The target is acyl-homoserine-lactone synthase.

Target sequence: MENITFNFAQLHQYGTAFYEFLALRKRFFVDQLGWDIPHDAEVEMDQYDNPNAYYSLVLIDGKVVAGARAMSTTAQWGSHTYMLRDAVAGKLIGIPSDIIPDAAVTPNLWECTRVVISDDIDTHAGRSEALGLLTDGLVDEAKAKGATDMMALCPPSFARALRKLGYGCQLIGSPYVNSDDNRRYVAMSMPAERRPAPSAAASVSGKPTVGLQQPVHAPKKL

Starting minibinder sequence: MTFREFLEEELEFFQALLPEKEAEQERKEAAGASDEEMAEIAELVREIRVLIKLYKFALRVLATIE

Structure prediction before any mutation:
């Protein structure tokens, strides 16, 4: 398994990886969960896929099998901020306005969204490793930008999975039932710290290019 | 530069690049390029087509939320 991280402006530098992540998101959030979000036959995107976004993806043999999105809580694009702040402001349908006690705006805090692991990873150990790789990738991006904490809206079982990997997750709000998928969700936070390394954490876990470095187009125009 | 302008510039760049790379692919094939060289250019052409689809979709999404 390999991890790559990039921001929205850099997506073209990683071949088709971002498109594959959007396709994985569509299959899970739209096809399986029934979320009412912008999509076509192959992919989904929403208003939080913008220049403020960072992505952490996990690849097996050059194919995306897991990933997540994150942004600083200082993010703003037009009238949009970050997902939980917009929810508290009453701008999102289906997320309670009291989902978190405080919709902070600080470079210390990043929000993570759209965490997905492909069903093609069908072992517990494989899914746990993918989760750890994608999460460490987001932590590294957030820490490089001065973050001390991460926040997410997730199922309670997801927070338990992160905790089993050694992340310091804690719930920071009341759970609710999402009417689109009939699942429970809750806000959580954790320190922006990598999981403890069980052994050889010396792998090249930085920003490995997808194996098509040459197909990355000419440098972005200035 | 606005986000719309960014997406439009990226789309325009790749739309212009695609025929250049397709022509390169045709020239390499006609010149008897190796299987490896042909695979490299074919993958690049495929990636550019995917990026064009992506930026078009992103612009459609942006139009619905602006």
């Amino acid at each position: 398994m390999e991890n790559i991280t990039f921001n929205f402006a850099q997506l073209h530098q990683y071949g088709t990886a971002f498109y594959e992540f959007l396709a994985l998101r569509k299959r899970f959030f739209v096809d399986q969960l029934g979320w009412d979000i912008p999509h076509d036959a192959e992919v989904e995107m929403d208003q939080y896929d913008n220049p403020n976004a960072y992505y952490s993806l996990v690849l097996i043999d050059g194919k995306v099998v897991a990933g997540a999105r994150a942004m600083s809580t200082t993010a703003q694009w037009g009238s949009h901020t970050y997902m939980l702040r917009d929810a508290v402001a009453g701008k999102l349908i289906g997320i309670p306005s009291d989902i978190i006690p405080d919709a902070a705006v600080t470079p210390n805090l990043w929000e993570c969204t759209r965490v997905v692991i492909s069903d093609d990873i069908d072992t517990h150990a494989g899914r746990s490793e993918a989760l750890g790789l994608l999460t460490d990738g987001l932590v590294d991006e957030a820490k490089a930008k001065g973050a001390t904490d991460m926040m997410a809206l997730c199922p309670p079982s997801f927070a338990r999975a992160l905790r089993k990997l050694g992340y310091g997750c804690q719930l920071i709000g009341s759970p609710y039932v999402n009417s689109d998928d009939n699942r429970r969700y809750v806000a959580m936070s954790m320190p922006a710290e990598r999981r403890p390394a069980p052994s050889a954490a010396a792998s090249v876990s930085g920003k490995p290019t997808v194996g098509l470095q040459q197909p990355v187009h000419a440098p972005k125009k200035l | 530069m606005t986000f719309r302008e960014f997406l439009e510039e990226e789309l325009e760049f790749f739309q212009a690049l695609l025929p250049e790379k397709e022509a390169e692919q045709e020239r390499k094939e006609a010149a008897g390029a190796s299987d490896e060289e042909m695979a490299e250019i074919a993958e690049l052409v495929r990636e550019i087509r995917v990026l064009i689809k992506l930026y078009k979709f992103a612009l459609r999404v942006l139009a619905t939320i602006e």

All structures and outcomes here come from computed predictions of the interface, and none from measurements of binding.

## Positions 7 and 55

The first design has histidine in place of Leu7 and valine in place of Tyr55, residues that contact target Phe8 and Leu11, respectively. The pair is predicted to be strongly deleterious, and the starting binder remains the parent sequence. No reliable pose emerges, possibly because both changes reduce hydrophobic coverage.

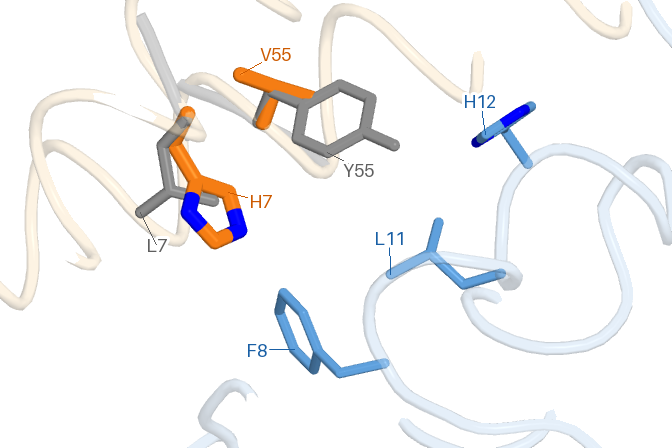
Histidine in place of Leu7 and valine in place of Tyr55, overlaid on the parent pose near target Phe8, Leu11 and His12 (old side chains gray, new orange, target blue). Here and below, any dashes link polar atoms that lie close in one sampled model; the text goes by what most predictions agree on, which may be fewer bonds.

## Positions 3 and 54

Isoleucine in place of Phe3 accompanies tryptophan in place of Leu54. Phe3 lies against target Phe8, Asn50, Pro51 and Trp77, and Leu54 against target Leu11, Phe18 and Tyr19. Binding is predicted to weaken sharply, and neither change is kept. The binder cannot be placed confidently; lost aromatic packing or crowding by tryptophan could be responsible.

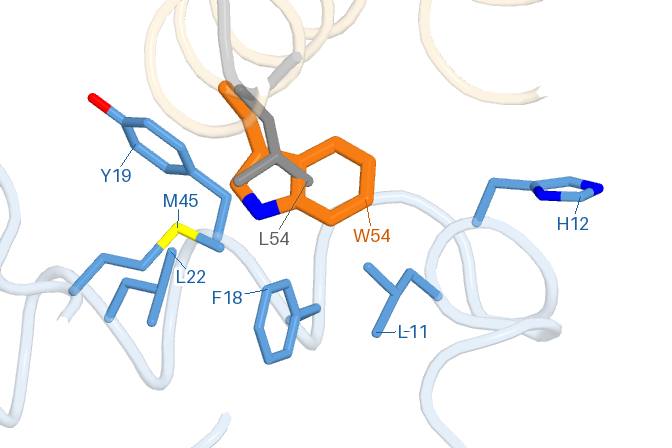
Tryptophan in place of Leu54, near target Leu11, Phe18 and Tyr19.

## Positions 40 and 47

This design puts glutamine in place of both Glu40, which has no consistent target contact, and Glu47, which touches target Gly15 and Thr16. It is predicted to be beneficial and becomes the parent sequence. Binder Gln40 stays unengaged, while Gln47 retains target Thr16. Elsewhere, Phe6 gains target Leu222, Glu10 hydrogen-bonds to target His217, and Leu7 loses target Phe8. Reduced negative charge may help, though neither change is isolated.

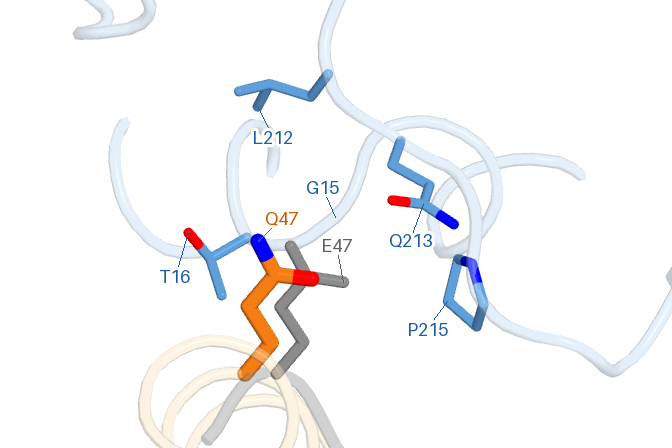
Glutamine in place of Glu47, near target Gly15, Thr16 and Leu212.

## Position 3

Glycine in place of Phe3 alters the residue contacting target Phe8, Asn50, Pro51 and Trp77. The change is predicted to be highly damaging and is discarded. Gly3 only grazes Trp77, and contacts with target Leu222 and His217 disappear. The ring probably anchors this end of the binder's first helix, which glycine may also destabilize.

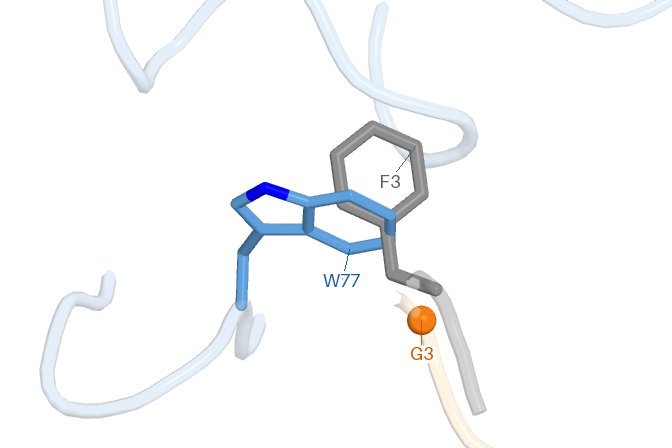
Glycine in place of Phe3 near target Trp77, with the parent binder overlaid on the new pose.

## Positions 10 and 54

Here phenylalanine stands in place of Glu10, a hydrogen-bond partner of target His217, and tryptophan in place of Leu54, which meets target Leu11, Phe18 and Tyr19. The prediction is for much weaker binding, so the parent sequence stands. No dependable pose results. Tryptophan now features in two such designs, suggesting excess bulk, although removing the glutamate could also matter.

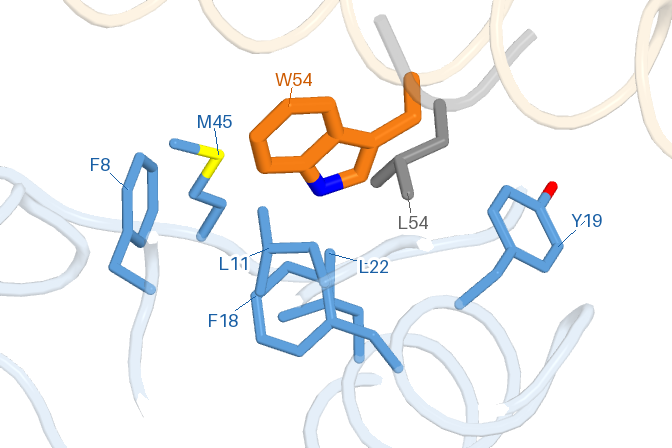
Tryptophan in place of Leu54, among target Leu11, Phe18, Tyr19 and Leu22.

## Position 9

Aspartate in place of Glu9 shortens a first-helix side chain that forms a salt bridge with target Lys220. This change is predicted to be advantageous and is carried forward. Asp9 scarcely reaches the lysine, so the contacts do not explain the gain.

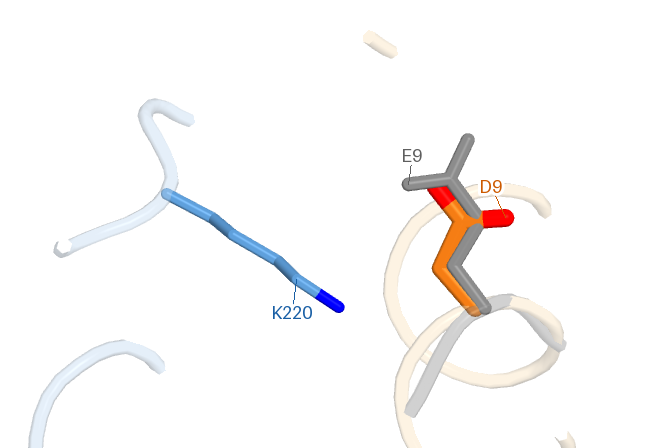
Aspartate in place of Glu9, beside target Lys220.

## Positions 13 and 62

The design combines tyrosine in place of Phe13, which rests on target Val216 and His217, with glutamate in place of Leu62, which rests on target Trp77. Predicted to be severely deleterious, it is set aside. Its pose is uncertain; both changes add polarity at packing sites, and a charge against Trp77 may be especially costly.

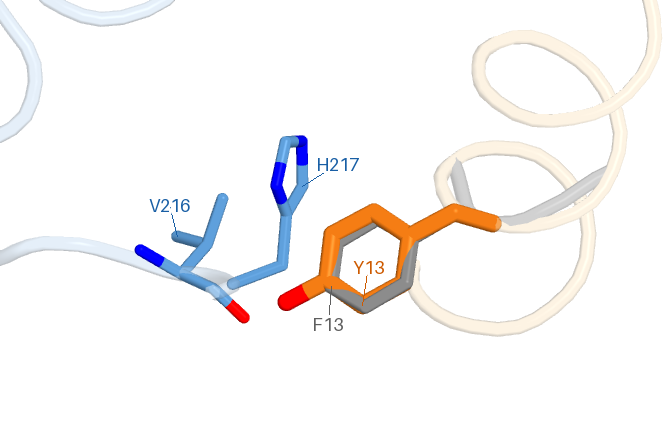
Tyrosine in place of Phe13, overlaid on the parent pose near target Val216 and His217.

## Positions 6 and 10

Asparagine in place of Phe6 is paired with arginine in place of Glu10. Phe6 contacts target Phe8, Ala9, Lys220 and Leu222, while Glu10 hydrogen-bonds to target His217 and forms a salt bridge with Lys220. Together the changes are predicted to weaken binding greatly and are dropped.

The pose shifts, leaving Asn6 without a steady partner and separating binder Phe13 from the target. Arg10 touches target His12 and hydrogen-bonds to the Ala9 backbone, which apparently cannot offset the lost ring and charge pairing.

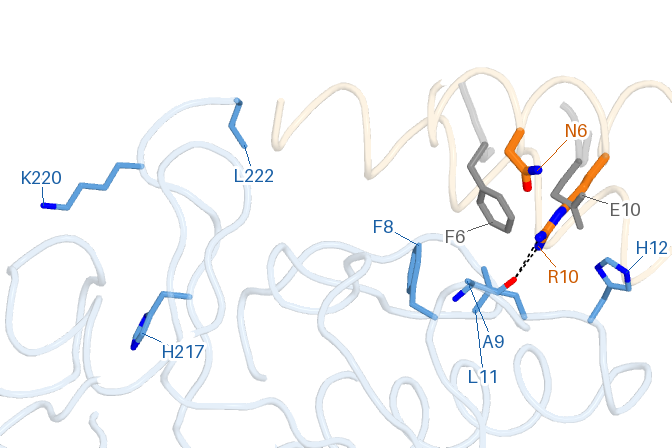
Asparagine in place of Phe6 and arginine in place of Glu10, near target Phe8, Ala9, His12, His217 and Lys220.

## Positions 54 and 55

In the second helix, this design has valine in place of Leu54 and phenylalanine in place of Tyr55. Both original residues touch target Leu11, and Leu54 also meets target Phe18 and Tyr19. The predicted effect is strongly damaging, leaving the parent sequence unchanged. No convincing pose forms. Valine may be too short and is less suited to helices, but the missing hydroxyl could contribute.

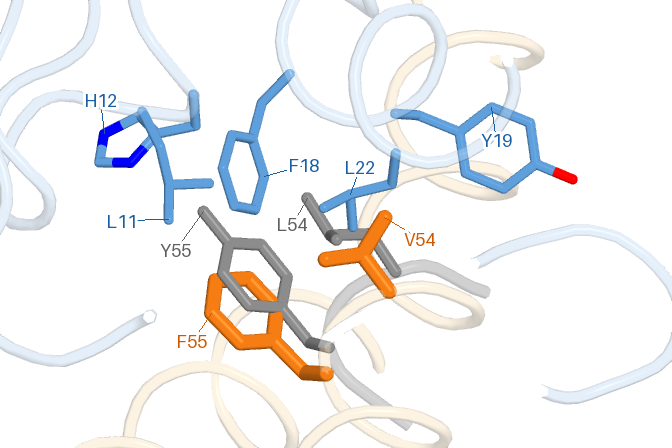
Valine in place of Leu54 and phenylalanine in place of Tyr55, near target Leu11, Phe18 and Tyr19.

## Position 54

Phenylalanine in place of Leu54 is the sole change, again facing target Leu11, Phe18 and Tyr19. It is predicted to be highly deleterious, so leucine stays. The ring keeps those partners and adds target Leu22, but Phe6 loses target Lys220 and Phe13 loses target Val216. Alongside the tryptophan and valine designs, this suggests a site that selects leucine's size and shape over hydrophobicity alone.

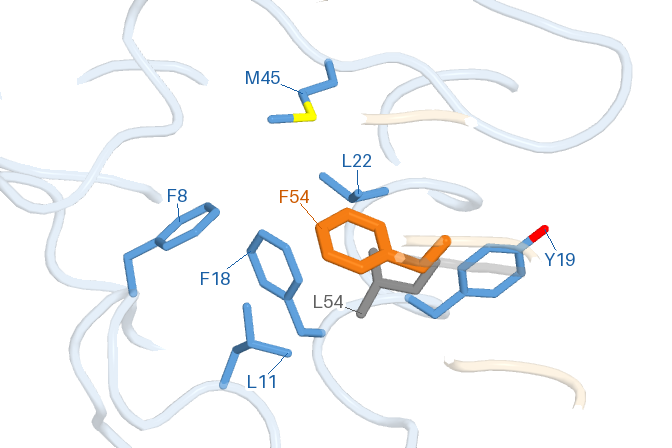
Phenylalanine in place of Leu54, near target Leu11, Phe18, Tyr19 and Leu22.

## Positions 3 and 14

Histidine in place of Phe3 comes with glutamine in place of Phe14. Phe3 contacts target Phe8, Asn50, Pro51, Trp77 and Leu222; Phe14 contacts target His12 and Val216. Binding is predicted to weaken substantially, and both phenylalanines are retained. The binder's placement is unresolved, plausibly because polar side chains substitute poorly for nonpolar rings here.

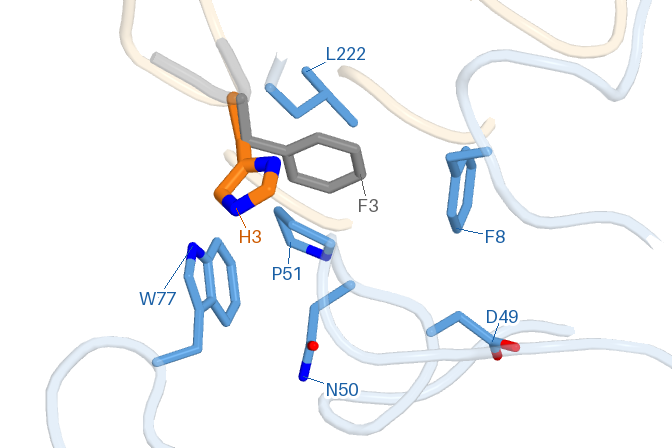
Histidine in place of Phe3, overlaid on the parent pose near target Phe8, Pro51 and Trp77.

## Positions 13 and 53

This design carries leucine in place of Phe13 and alanine in place of Lys53. Phe13 touches target Val216 and His217, while Lys53 lies against target Tyr19 and forms a salt bridge with target Glu42. The combination is predicted to be very damaging and is not adopted. With no trustworthy pose, reduced packing and the missing charge both remain possible causes.

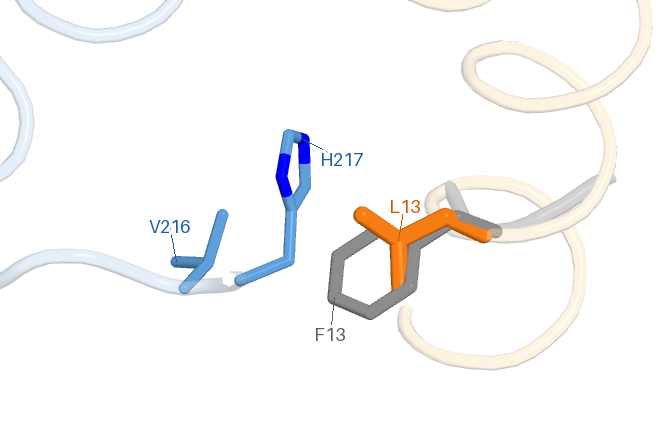
Leucine in place of Phe13, overlaid on the parent pose near target Val216 and His217.

## Positions 64 and 65

Near the binder's C-terminus, isoleucine in place of Thr64 accompanies phenylalanine in place of Ile65. Thr64 has no persistent partner, and Ile65 touches target Gln47 and Trp77. The pair is predicted to strengthen binding and enters the parent sequence.

Both new residues contact target Pro38. Phe65 also meets target Asp46, Gln47 and His80, with a backbone hydrogen bond to His80, while binder Val61 trades target Pro38 for Asp46. The larger nonpolar side chains probably cover these loops more fully, though their separate contributions are unknown.

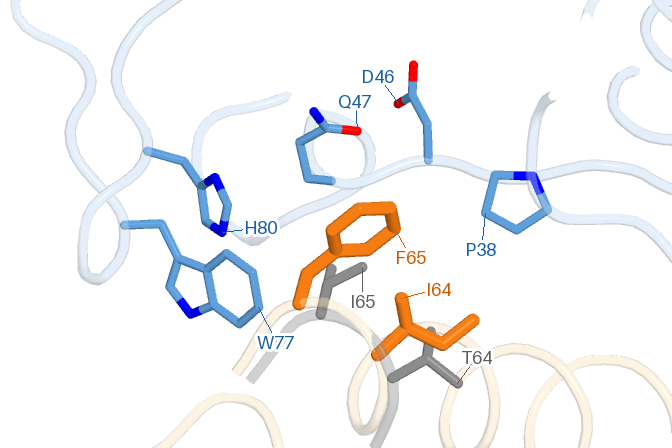
Isoleucine in place of Thr64 and phenylalanine in place of Ile65, near target Pro38, Asp46, Gln47 and His80.

## Positions 10 and 51

Aspartate in place of Glu10 is combined with isoleucine in place of Leu51. Glu10 engages target His217 and Lys220, and Leu51 touches target His12. The design is predicted to be strongly deleterious and is rejected. Ile51 keeps its partner, but Asp10 merely brushes target His12; Phe6 also loses target Phe8, and Tyr55 loses target Leu11. Aspartate may be too short for glutamate's polar contacts, and isoleucine's branching may disturb nearby packing.

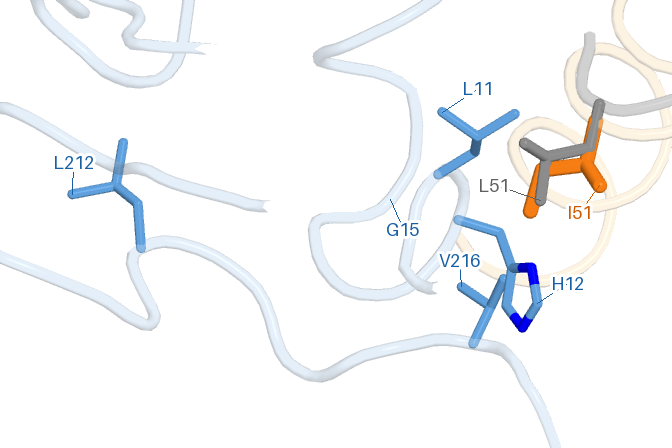
Isoleucine in place of Leu51, near target Leu11, His12 and Gly15.

## Positions 47 and 65

Glutamate in place of binder Gln47 and isoleucine in place of Phe65 restore two starting residues. The glutamine touches target Thr16 and Leu212, and the phenylalanine target Pro38, Asp46, Gln47 and His80. A large weakening of binding is predicted, so the parent sequence is kept. Glu47 returns to target Gly15 and Thr16, Ile65 returns to target Gln47 and Trp77, and Ile64 loses target Pro38. Thinner loop coverage or the restored charge could account for the decline.

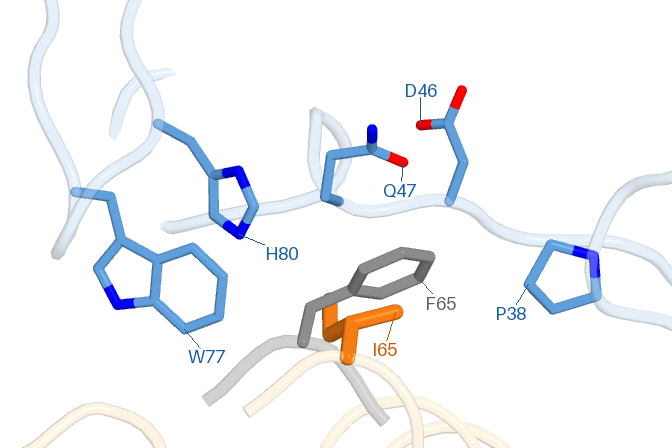
Isoleucine in place of Phe65, near target Pro38, Gln47, Trp77 and His80.

## Resulting design and interface preferences

The best design, predicted to bind far more strongly than the start, carries Asp9, Gln40, Gln47, Ile64 and Phe65.

Final sequence: MTFREFLEDELEFFQALLPEKEAEQERKEAAGASDEEMAQIAELVRQIRVLIKLYKFALRVLAIFE

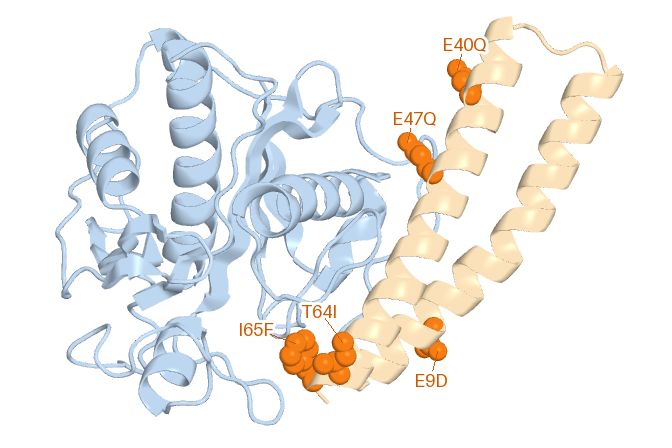
The final complex, with the target pale blue, the binder pale orange and changed side chains as orange spheres.

On the binder's first helix, the predictions favor Phe3 against target Phe8, Pro51 and Trp77. Paired changes also support phenylalanines at 6, 13 and 14, and a glutamate at 10 reaching target His217 and Lys220. Aspartate is preferred to glutamate at 9.

On the second helix, they favor Leu54 against target Leu11, Phe18 and Tyr19. Evidence from pairs supports neutral Gln40 and Gln47, Tyr55 beside target Leu11, positive Lys53 opposite target Glu42, and nonpolar Leu62, Ile64 and Phe65 over the target's loops. Phe57 on the target's His39–Met45 stretch and Arg60 opposite target Asp40 also carry the modelled interface, but are untested.

The predictions argue against removing the ring at 3 or enlarging Leu54 and, less conclusively, against shrinking Leu54, making packing residues polar, or shortening Glu10 or reversing its charge.